# Nanobody substitutions against a flavin reductase-like protein

The target is a flavin reductase-like domain-containing protein from Candidatus Marsarchaeota.

Target sequence: MNSRDETQVRVLDENKFKEVMSRFATGVAIVTTQVEGSPHGSTVQAFCSVSLNPQLVLVCLSSNGRTVKKIESSGRFAVNFLGLSQKELAEIFANPSLSPEQRFKFVSYDLGVTGCPIIRGSIAVVECALKSVYTEGDHKLLIGEVVSGGTLSDEQPLLYYKHSYTTVK

Starting nanobody, numbered sequentially: EVQLVESGGGLVQAGGSLRLSCAASGFTFDNYADYWYRQAPGKQRVVVASIVNDRFSFYSNSVKGRFTISRDNAKNTVYLQMNSLKPEDTAVYYCARNDLSTIVLPDHWGQGTQVTVSS

The two are predicted to dock like this:
Amino acid sequence: MNSRDETQVRVLDENKFKEVMSRFATGVAIVTTQVEGSPHGSTVQAFCSVSLNPQLVLVCLSSNGRTVKKIESSGRFAVNFLGLSQKELAEIFANPSLSPEQRFKFVSYDLGVTGCPIIRGSIAVVECALKSVYTEGDHKLLIGEVVSGGTLSDEQPLLYYKHSYTTVK
Amino acid sequence: EVQLVESGGGLVQAGGSLRLSCAASGFTFDNYADYWYRQAPGKQRVVVASIVNDRFSFYSNSVKGRFTISRDNAKNTVYLQMNSLKPEDTAVYYCARNDLSTIVLPDHWGQGTQVTVSS
């Protein structure tokens, strides 16, 4: 399929597009990797499971971001699903003005089988070997093959809905 | 009853090689993540290599290209081939394992084997 079509009937303006997307409530996660002894990570909501057999997941990251380049270099990543108490951490890892060192000063983590940070306090985690990378528009789609993972706590999840952090009742 | 037992450590000159073995016994599950950790004097224990499903191997940057982790499932033994050894590789080396179905970090440990690299 041709990914660009010059004939368009209608296009949502940017604010309308964002408002529509905000109604799809998501969990909030931090994707992590490690390159040359240095941890890297970014907050994401663009995550889904893809396949049960093999076990595959998808994360979408901005093509211009630092984290996607580090994942391409390392060939590995972990997705740390955040609990409600980790709202501030989600904000830190979403802040483009903070360096990796500044971000990781605020978090305790262990290194998993992939060597990726597993963030303490996360409600669940999956660790992945990078399987495929696709570029679509201004983002990259990272397909990960799950090599490890588990549920870590029963805390209520951190959710994102209508441009705000929330949880379930 | 479950055990991980390391062997193959010793004294070697810089630039030399050693092969560590980790014999596993008493485990009833087939799906493991296996690790080699090391602990240098006065430092924390850190992972240097790991292996999952015979398809996925991971290495710390300090050993990448010099060390190779492998697993012989028939012998239930995990190996660490260490080449081009440096004095900073001097440490007690531990193998570790976790059941991939239950947890994400190692919960079984060997007692360790000393590796000493002289300059």

Nothing here is measured in a lab: the structures are predicted, and each effect is judged from how a model rates the interface.

## CDR3 at the target's I118 and G149

Trial 1 makes the substitution V104T in the nanobody's CDR3, where the valine rests against the target's I118 and G149. The variant scores below the starting design, which remains the baseline. The model cannot place it reliably on the target, so there are no new contacts to read. Threonine has nearly the shape of valine, with a hydroxyl in place of a methyl group, which suggests that polarity is the problem. A hydroxyl gives up water when it is buried and needs a hydrogen-bond partner in return.

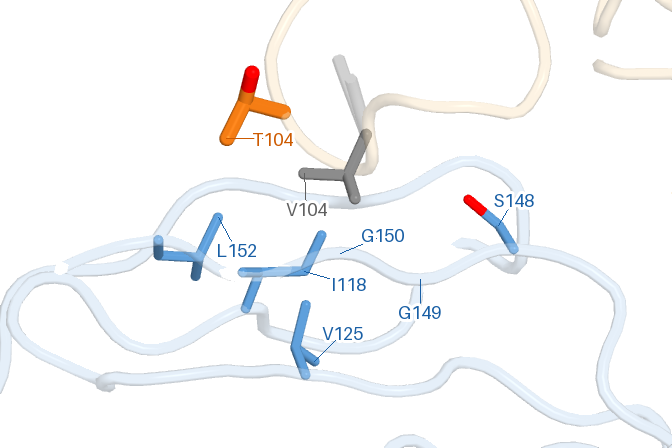
V104T laid onto the baseline pose, with the old side chain in gray, the new one in orange, and target residues including I118, V125 and G149 in blue. Only one of the repeated predictions is pictured each time, with dashes for its possible hydrogen bonds; the discussion ignores those that don't recur across predictions.

## The CDR2 face

Trial 2 is S50E. The binder's S50 lies against the target's V113 and forms a hydrogen bond with its backbone. This substitution is expected to reduce affinity sharply and is dropped. No dependable pose emerges. Glutamate is probably too long for a spot this close to the target's main chain, and its carboxylate cannot donate a hydrogen bond as a serine hydroxyl can.

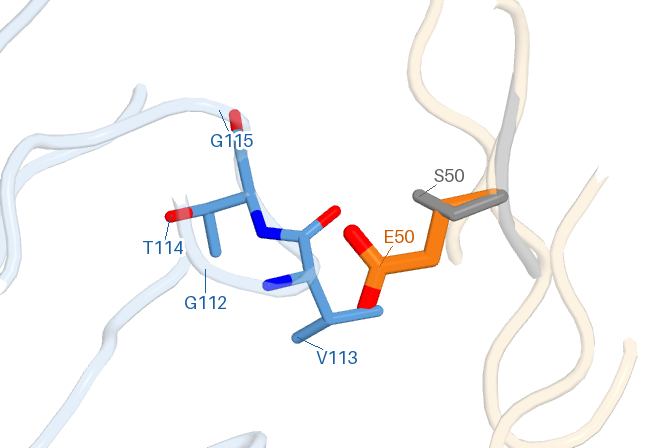
S50E laid onto the baseline pose, beside the target's G112, V113, T114 and G115.

In trial 3, S50T replaces the same serine, with its hydrogen bond and packing at the target's V113. The change is predicted to be deleterious, though less so than glutamate, and serine stays. The binding mode is again uncertain. Threonine keeps the hydroxyl but adds a methyl branch, so both results fit a position with little room for anything larger than serine.

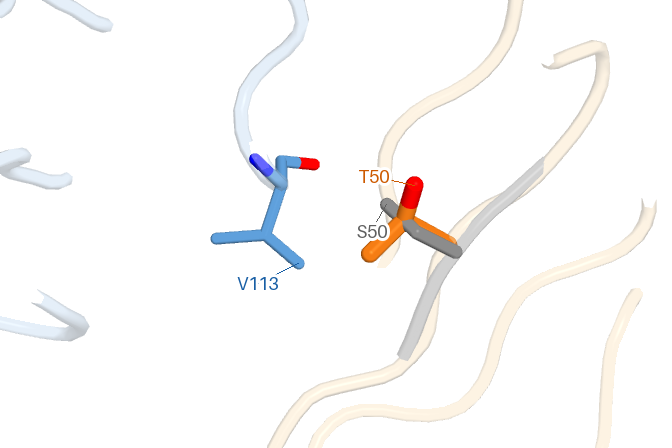
S50T superimposed on the baseline pose, next to the target's V113.

Trial 4, Y59F, removes the hydroxyl from a CDR2 tyrosine that only grazes the target's R76. It is predicted to be neutral, and the baseline keeps its tyrosine. Phenylalanine makes the same glancing contact, so the hydroxyl appears to contribute little to the interface.

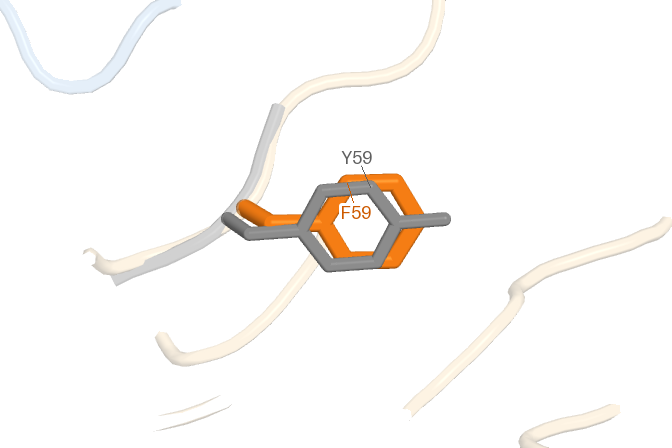
Y59F, with no target residue near enough to be drawn.

Trial 5 combines R55N and F58Y. The binder's R55 forms a salt bridge with the target's E145, while its F58 sits against the target's R76, V113 and T114. The pair scores far below the baseline and is not kept. The model finds no convincing arrangement for the complex. Asparagine lacks the charge and reach of arginine, and tyrosine adds a hydroxyl to a ring that is already in contact with the target. Either could be costly, and this trial cannot separate them.

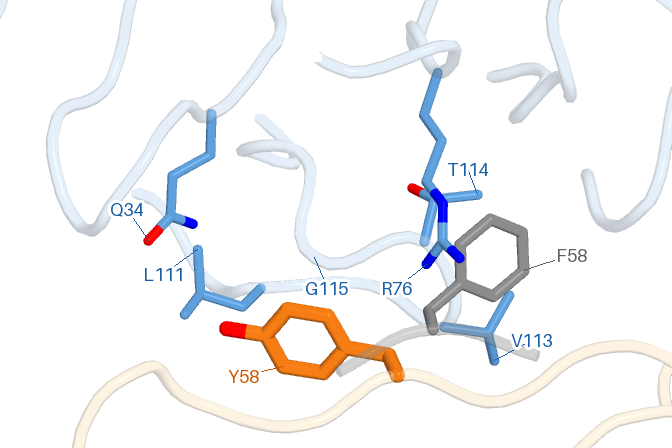
F58Y among target residues including R76, L111, V113 and T114.

## CDR3 along the target's S148 to L152

Trial 6 is N98Q, at a CDR3 asparagine with no consistent target contact. It is expected to enhance affinity and becomes the new baseline. Q98 forms a hydrogen bond with the target's S148, probably because one more methylene brings the amide within reach.

Contacts shift elsewhere too. The binder's Y35 gains a hydrogen bond to the backbone of the target's V113, and the binder's V104 picks up the target's G150 and L152 while losing I118. Some of the benefit may therefore come from the nanobody settling differently.

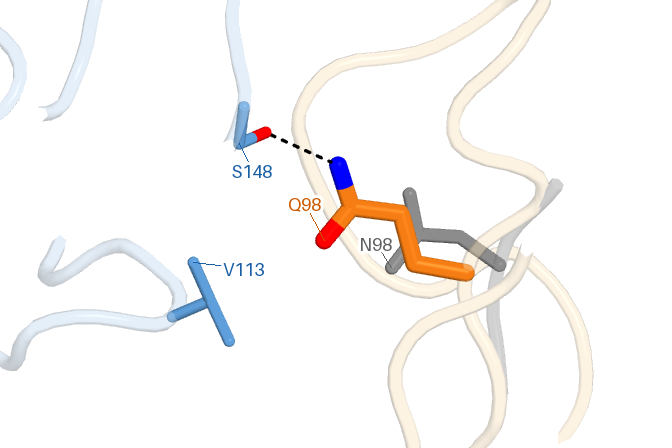
N98Q with the target's V113 and S148.

Trial 7 introduces V104Q into the Q98 design, in which the valine contacts the target's V125, G149, G150 and L152. The substitution is predicted to be strongly deleterious and is discarded. There is no trustworthy pose to inspect, but the result agrees with V104T. A surface of aliphatic side chains and glycines probably offers little to repay the burial of a polar amide.

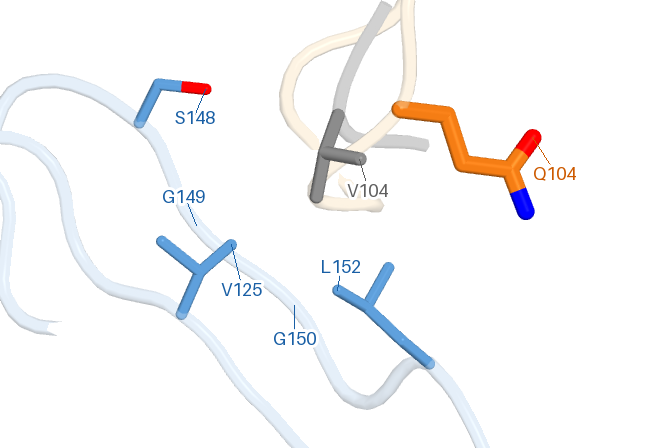
V104Q laid onto the baseline pose, with the target's V125, S148, G149, G150 and L152.

Trial 8 changes two CDR3 neighbors, I103R and V104I. The binder's I103 only brushes the target's G149, whereas V104 covers the target patch of V125, G149, G150 and L152. This variant scores above the baseline, so both substitutions are carried forward with Q98.

I104 keeps the valine's contacts and also reaches the target's I118, while R103 makes only light contact with the target's S148 and G149. Fuller coverage of the hydrophobic patch is one possible reason, and arginine may also suit the edge of the interface better than isoleucine does. Because they arrive together, neither can be given the credit.

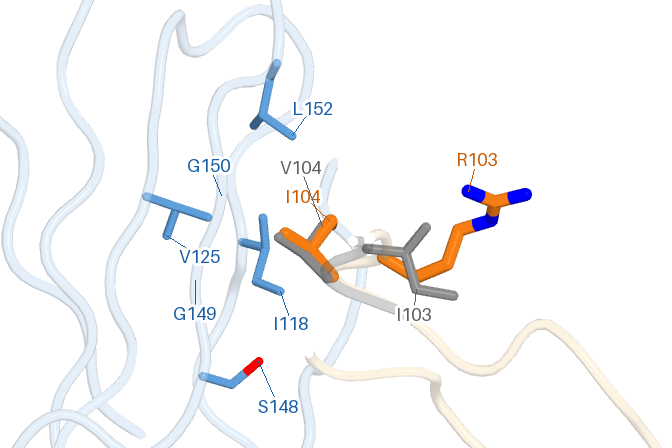
I103R and V104I, with the target's I118, V125, S148, G149, G150 and L152.

## Aromatic and aliphatic contacts across the CDRs

Trial 9 pairs Y35H in CDR1 with F56L in CDR2. Y35 leans on the target's V113 and hydrogen-bonds to its backbone, and F56 lies across the target's strand residues A129, E145 and V147. Together the substitutions are expected to reduce affinity greatly, leaving the baseline as it is. The model does not settle on a pose. Both new side chains are shorter, so histidine may miss the hydrogen bond and leucine may cover less of the strands, but their shares of the loss are unknown.

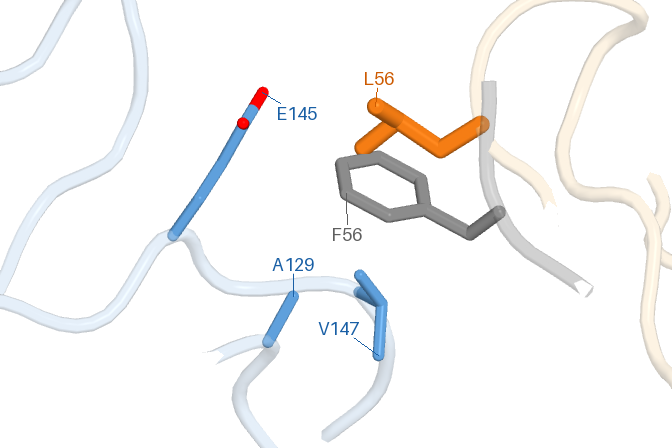
F56L, from the double substitution with Y35H, beside the target's A129, E145 and V147.

Trial 10 is I104Q, replacing the CDR3 isoleucine that touches the target's I118, V125, G149, G150 and L152. It scores far below the baseline, and isoleucine stays. The variant cannot be placed with confidence. Glutamine has now fared badly here in two backgrounds, which strengthens the inference that this patch needs a nonpolar partner.

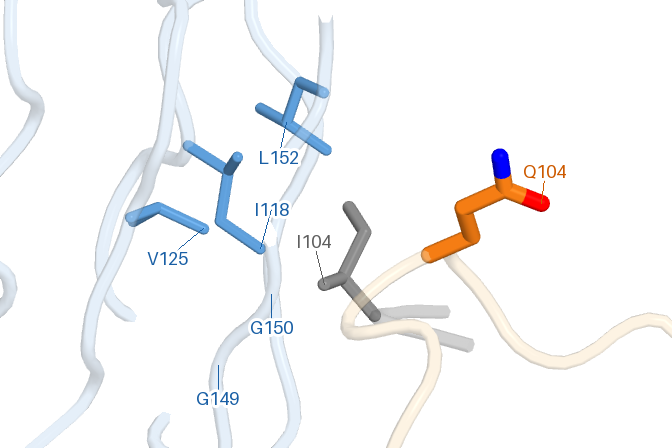
I104Q overlaid on the baseline pose, with the target's I118, V125, G149, G150 and L152.

In trial 11, Y35L and R55L replace the tyrosine that bonds to and lies against the target's V113 and the arginine that pairs with the target's E145. The combination is predicted to be highly deleterious and is set aside.

L35 still touches the target's V113, but its side chain cannot form the hydrogen bond, and L55 has no lasting contact. In the binder's framework, Y37 gains a hydrogen bond to the backbone of the target's L111, and V47 meets the target's G115. The binder's I104 loses the target's I118. The new contacts apparently fail to make up for the lost polar interactions, although the cost cannot be assigned to either substitution alone.

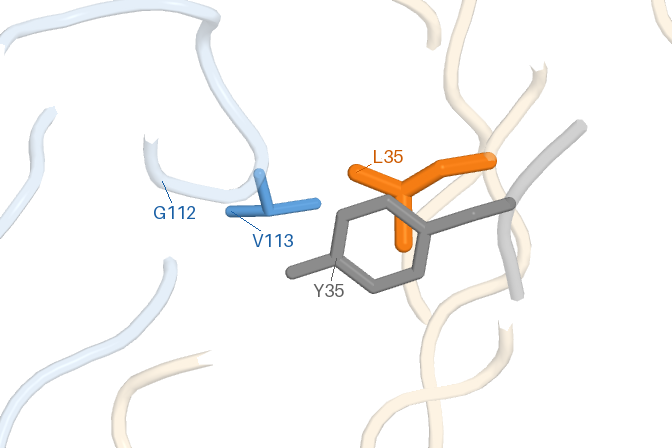
Y35L next to the target's G112 and V113.

Trial 12 makes the single substitution F56V, at the CDR2 ring that spans the target's A129, E145 and V147. Affinity is expected to be much reduced, so the baseline retains phenylalanine. V56 makes no steady contact with the target. Elsewhere, the binder's V47 meets the target's L111, its S57 hydrogen-bonds to the backbone of the target's V113, and its F58 trades the target's V147 for G115. Valine seems too short to reach the strands, and the contacts drift toward the target's V113 loop.

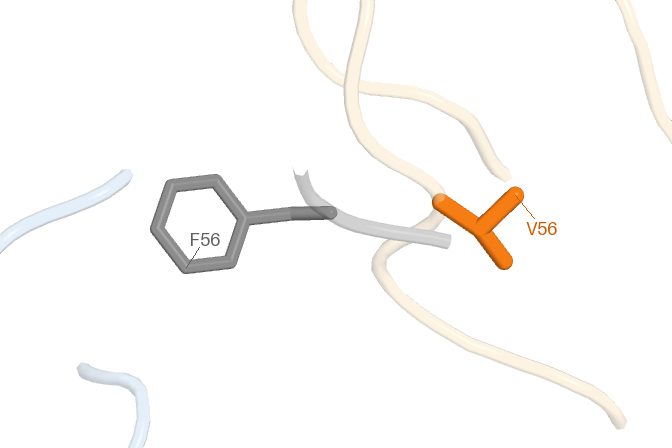
F56V with the old binder laid onto the new pose, and no target residue close enough to be drawn.

## Contacts around the target's E145 to S148

Trial 13, Q98L, replaces the CDR3 glutamine that hydrogen-bonds to the target's S148. The variant scores far below the baseline and is not adopted. L98 only skims that serine, and the binder's I104 loses contact with the target's G150. Taken with the original asparagine, this suggests that position 98 needs both polarity and reach: asparagine has the amide but is shorter, and leucine has no polar group in its side chain.

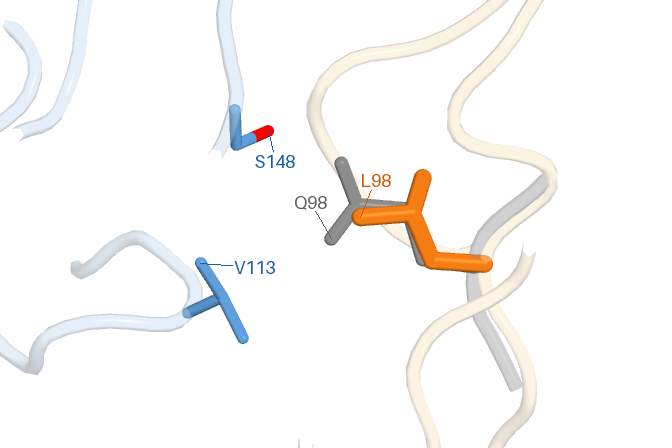
Q98L with the target's V113 and S148.

Trial 14 makes two conservative CDR2 substitutions, V52L and R55K. V52 sits against the target's V113 and V147, and R55 supplies the salt bridge to the target's E145. The pair is predicted to be deleterious, and the baseline is unchanged.

L52 keeps only the target's V147, and K55 has no stable contact despite its positive charge. The binder's F56 loses the target's E145, and its F58 loses the target's R76 and V147. Meanwhile, binder residues A33, Y35 and V47 gain contacts with the target's V113, G112 and L111, respectively. Lysine may lack the reach and geometry of arginine's guanidinium group, or the larger leucine may displace its neighbors.

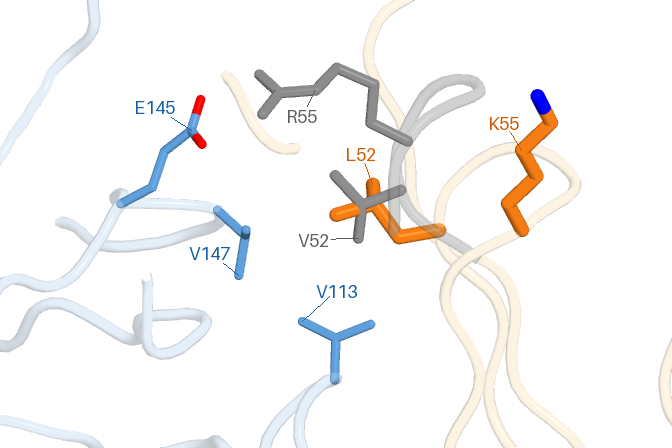
V52L and R55K, with the target's V113, E145 and V147.

Trial 15 tests F56L by itself, again replacing the ring that lies over the target's A129, E145 and V147. It is expected to reduce affinity by a large margin and is not kept. L56 makes only faint contact with those residues, while the binder's Y35 gains the target's G112. With both leucine and valine faring poorly, hydrophobicity alone seems insufficient, and the broad, flat ring is probably what matters. F56L could thus account for the loss in trial 9, though the effect of Y35H remains unknown.

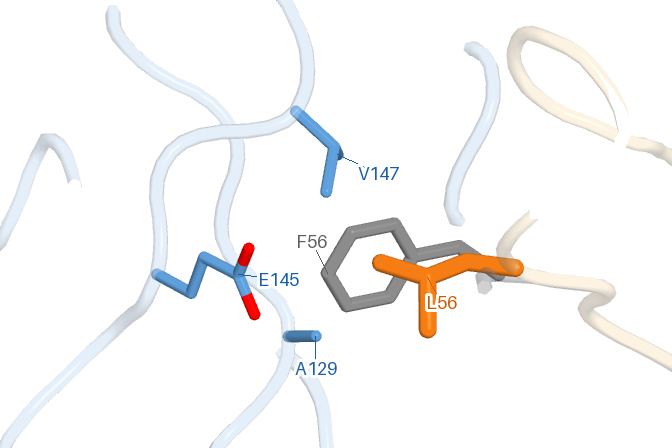
F56L alone, beside the target's A129, E145 and V147.

## The CDR2 edge and the CDR3 hydrophobic contact

Trial 16 combines D54E with I104V. The binder's D54 has no consistent target contact, while its I104 covers the target's I118, V125, G149, G150 and L152. The result is predicted to be neutral, so the baseline stands. E54 likewise finds no steady partner, and V104 keeps all of the isoleucine's contacts, including the target's I118. Unless the two changes offset each other, valine and isoleucine serve about equally well here, which cautions against crediting the gain in trial 8 to V104I alone.

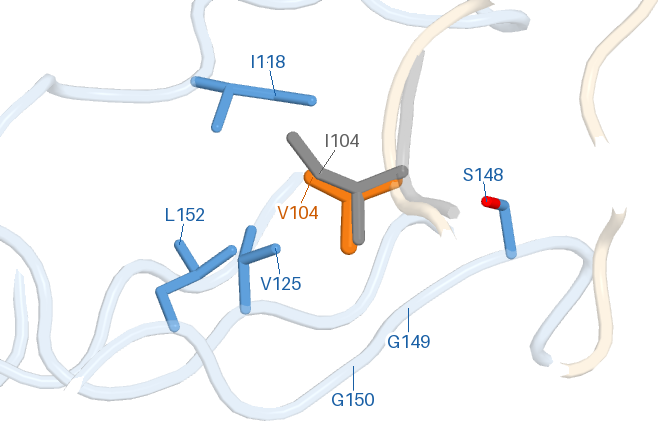
I104V with the target's I118, V125, S148, G149, G150 and L152.

## The whole interface

The best design overall comes from trial 8 and carries N98Q, I103R and V104I. It scores far above the starting nanobody, and its interface is predicted with moderate confidence.

Best design: EVQLVESGGGLVQAGGSLRLSCAASGFTFDNYADYWYRQAPGKQRVVVASIVNDRFSFYSNSVKGRFTISRDNAKNTVYLQMNSLKPEDTAVYYCARQDLSTRILPDHWGQGTQVTVSS

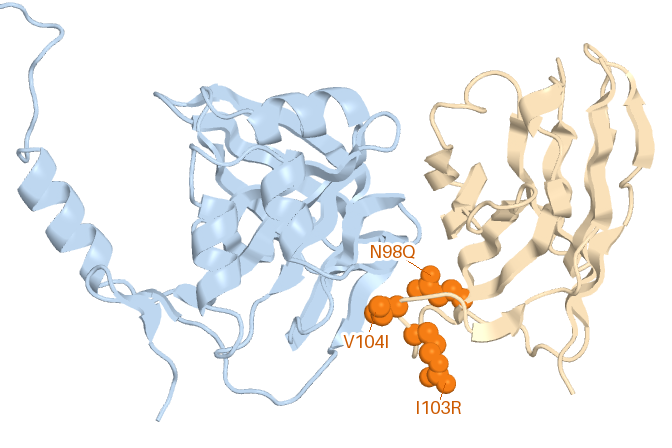
The whole complex, with the target in pale blue, the binder in pale orange, and the side chains changed by N98Q, I103R and V104I as orange spheres.

In the binder's CDR3, the predictions favor isoleucine or valine at 104, against the target patch formed by I118, V125, G149, G150 and L152. They also favor glutamine at binder position 98, where it can hydrogen-bond to the target's S148. The binder's R103 belongs to the best design, but its own contribution is unresolved.

In CDR2, they favor a small serine at 50, against the backbone of the target's V113, and phenylalanine at 56, over the target's A129, E145 and V147. The binder's Y35 hydrogen bond, R55 salt bridge, and V52 and F58 packing also look worth keeping, although these positions are only changed in pairs. Binder positions 54 and 59 appear to tolerate conservative substitutions.

The changes to avoid, according to the predictions, are a polar side chain at 104, extra bulk at 50, a smaller aliphatic residue at 56, and a shorter or nonpolar one at 98.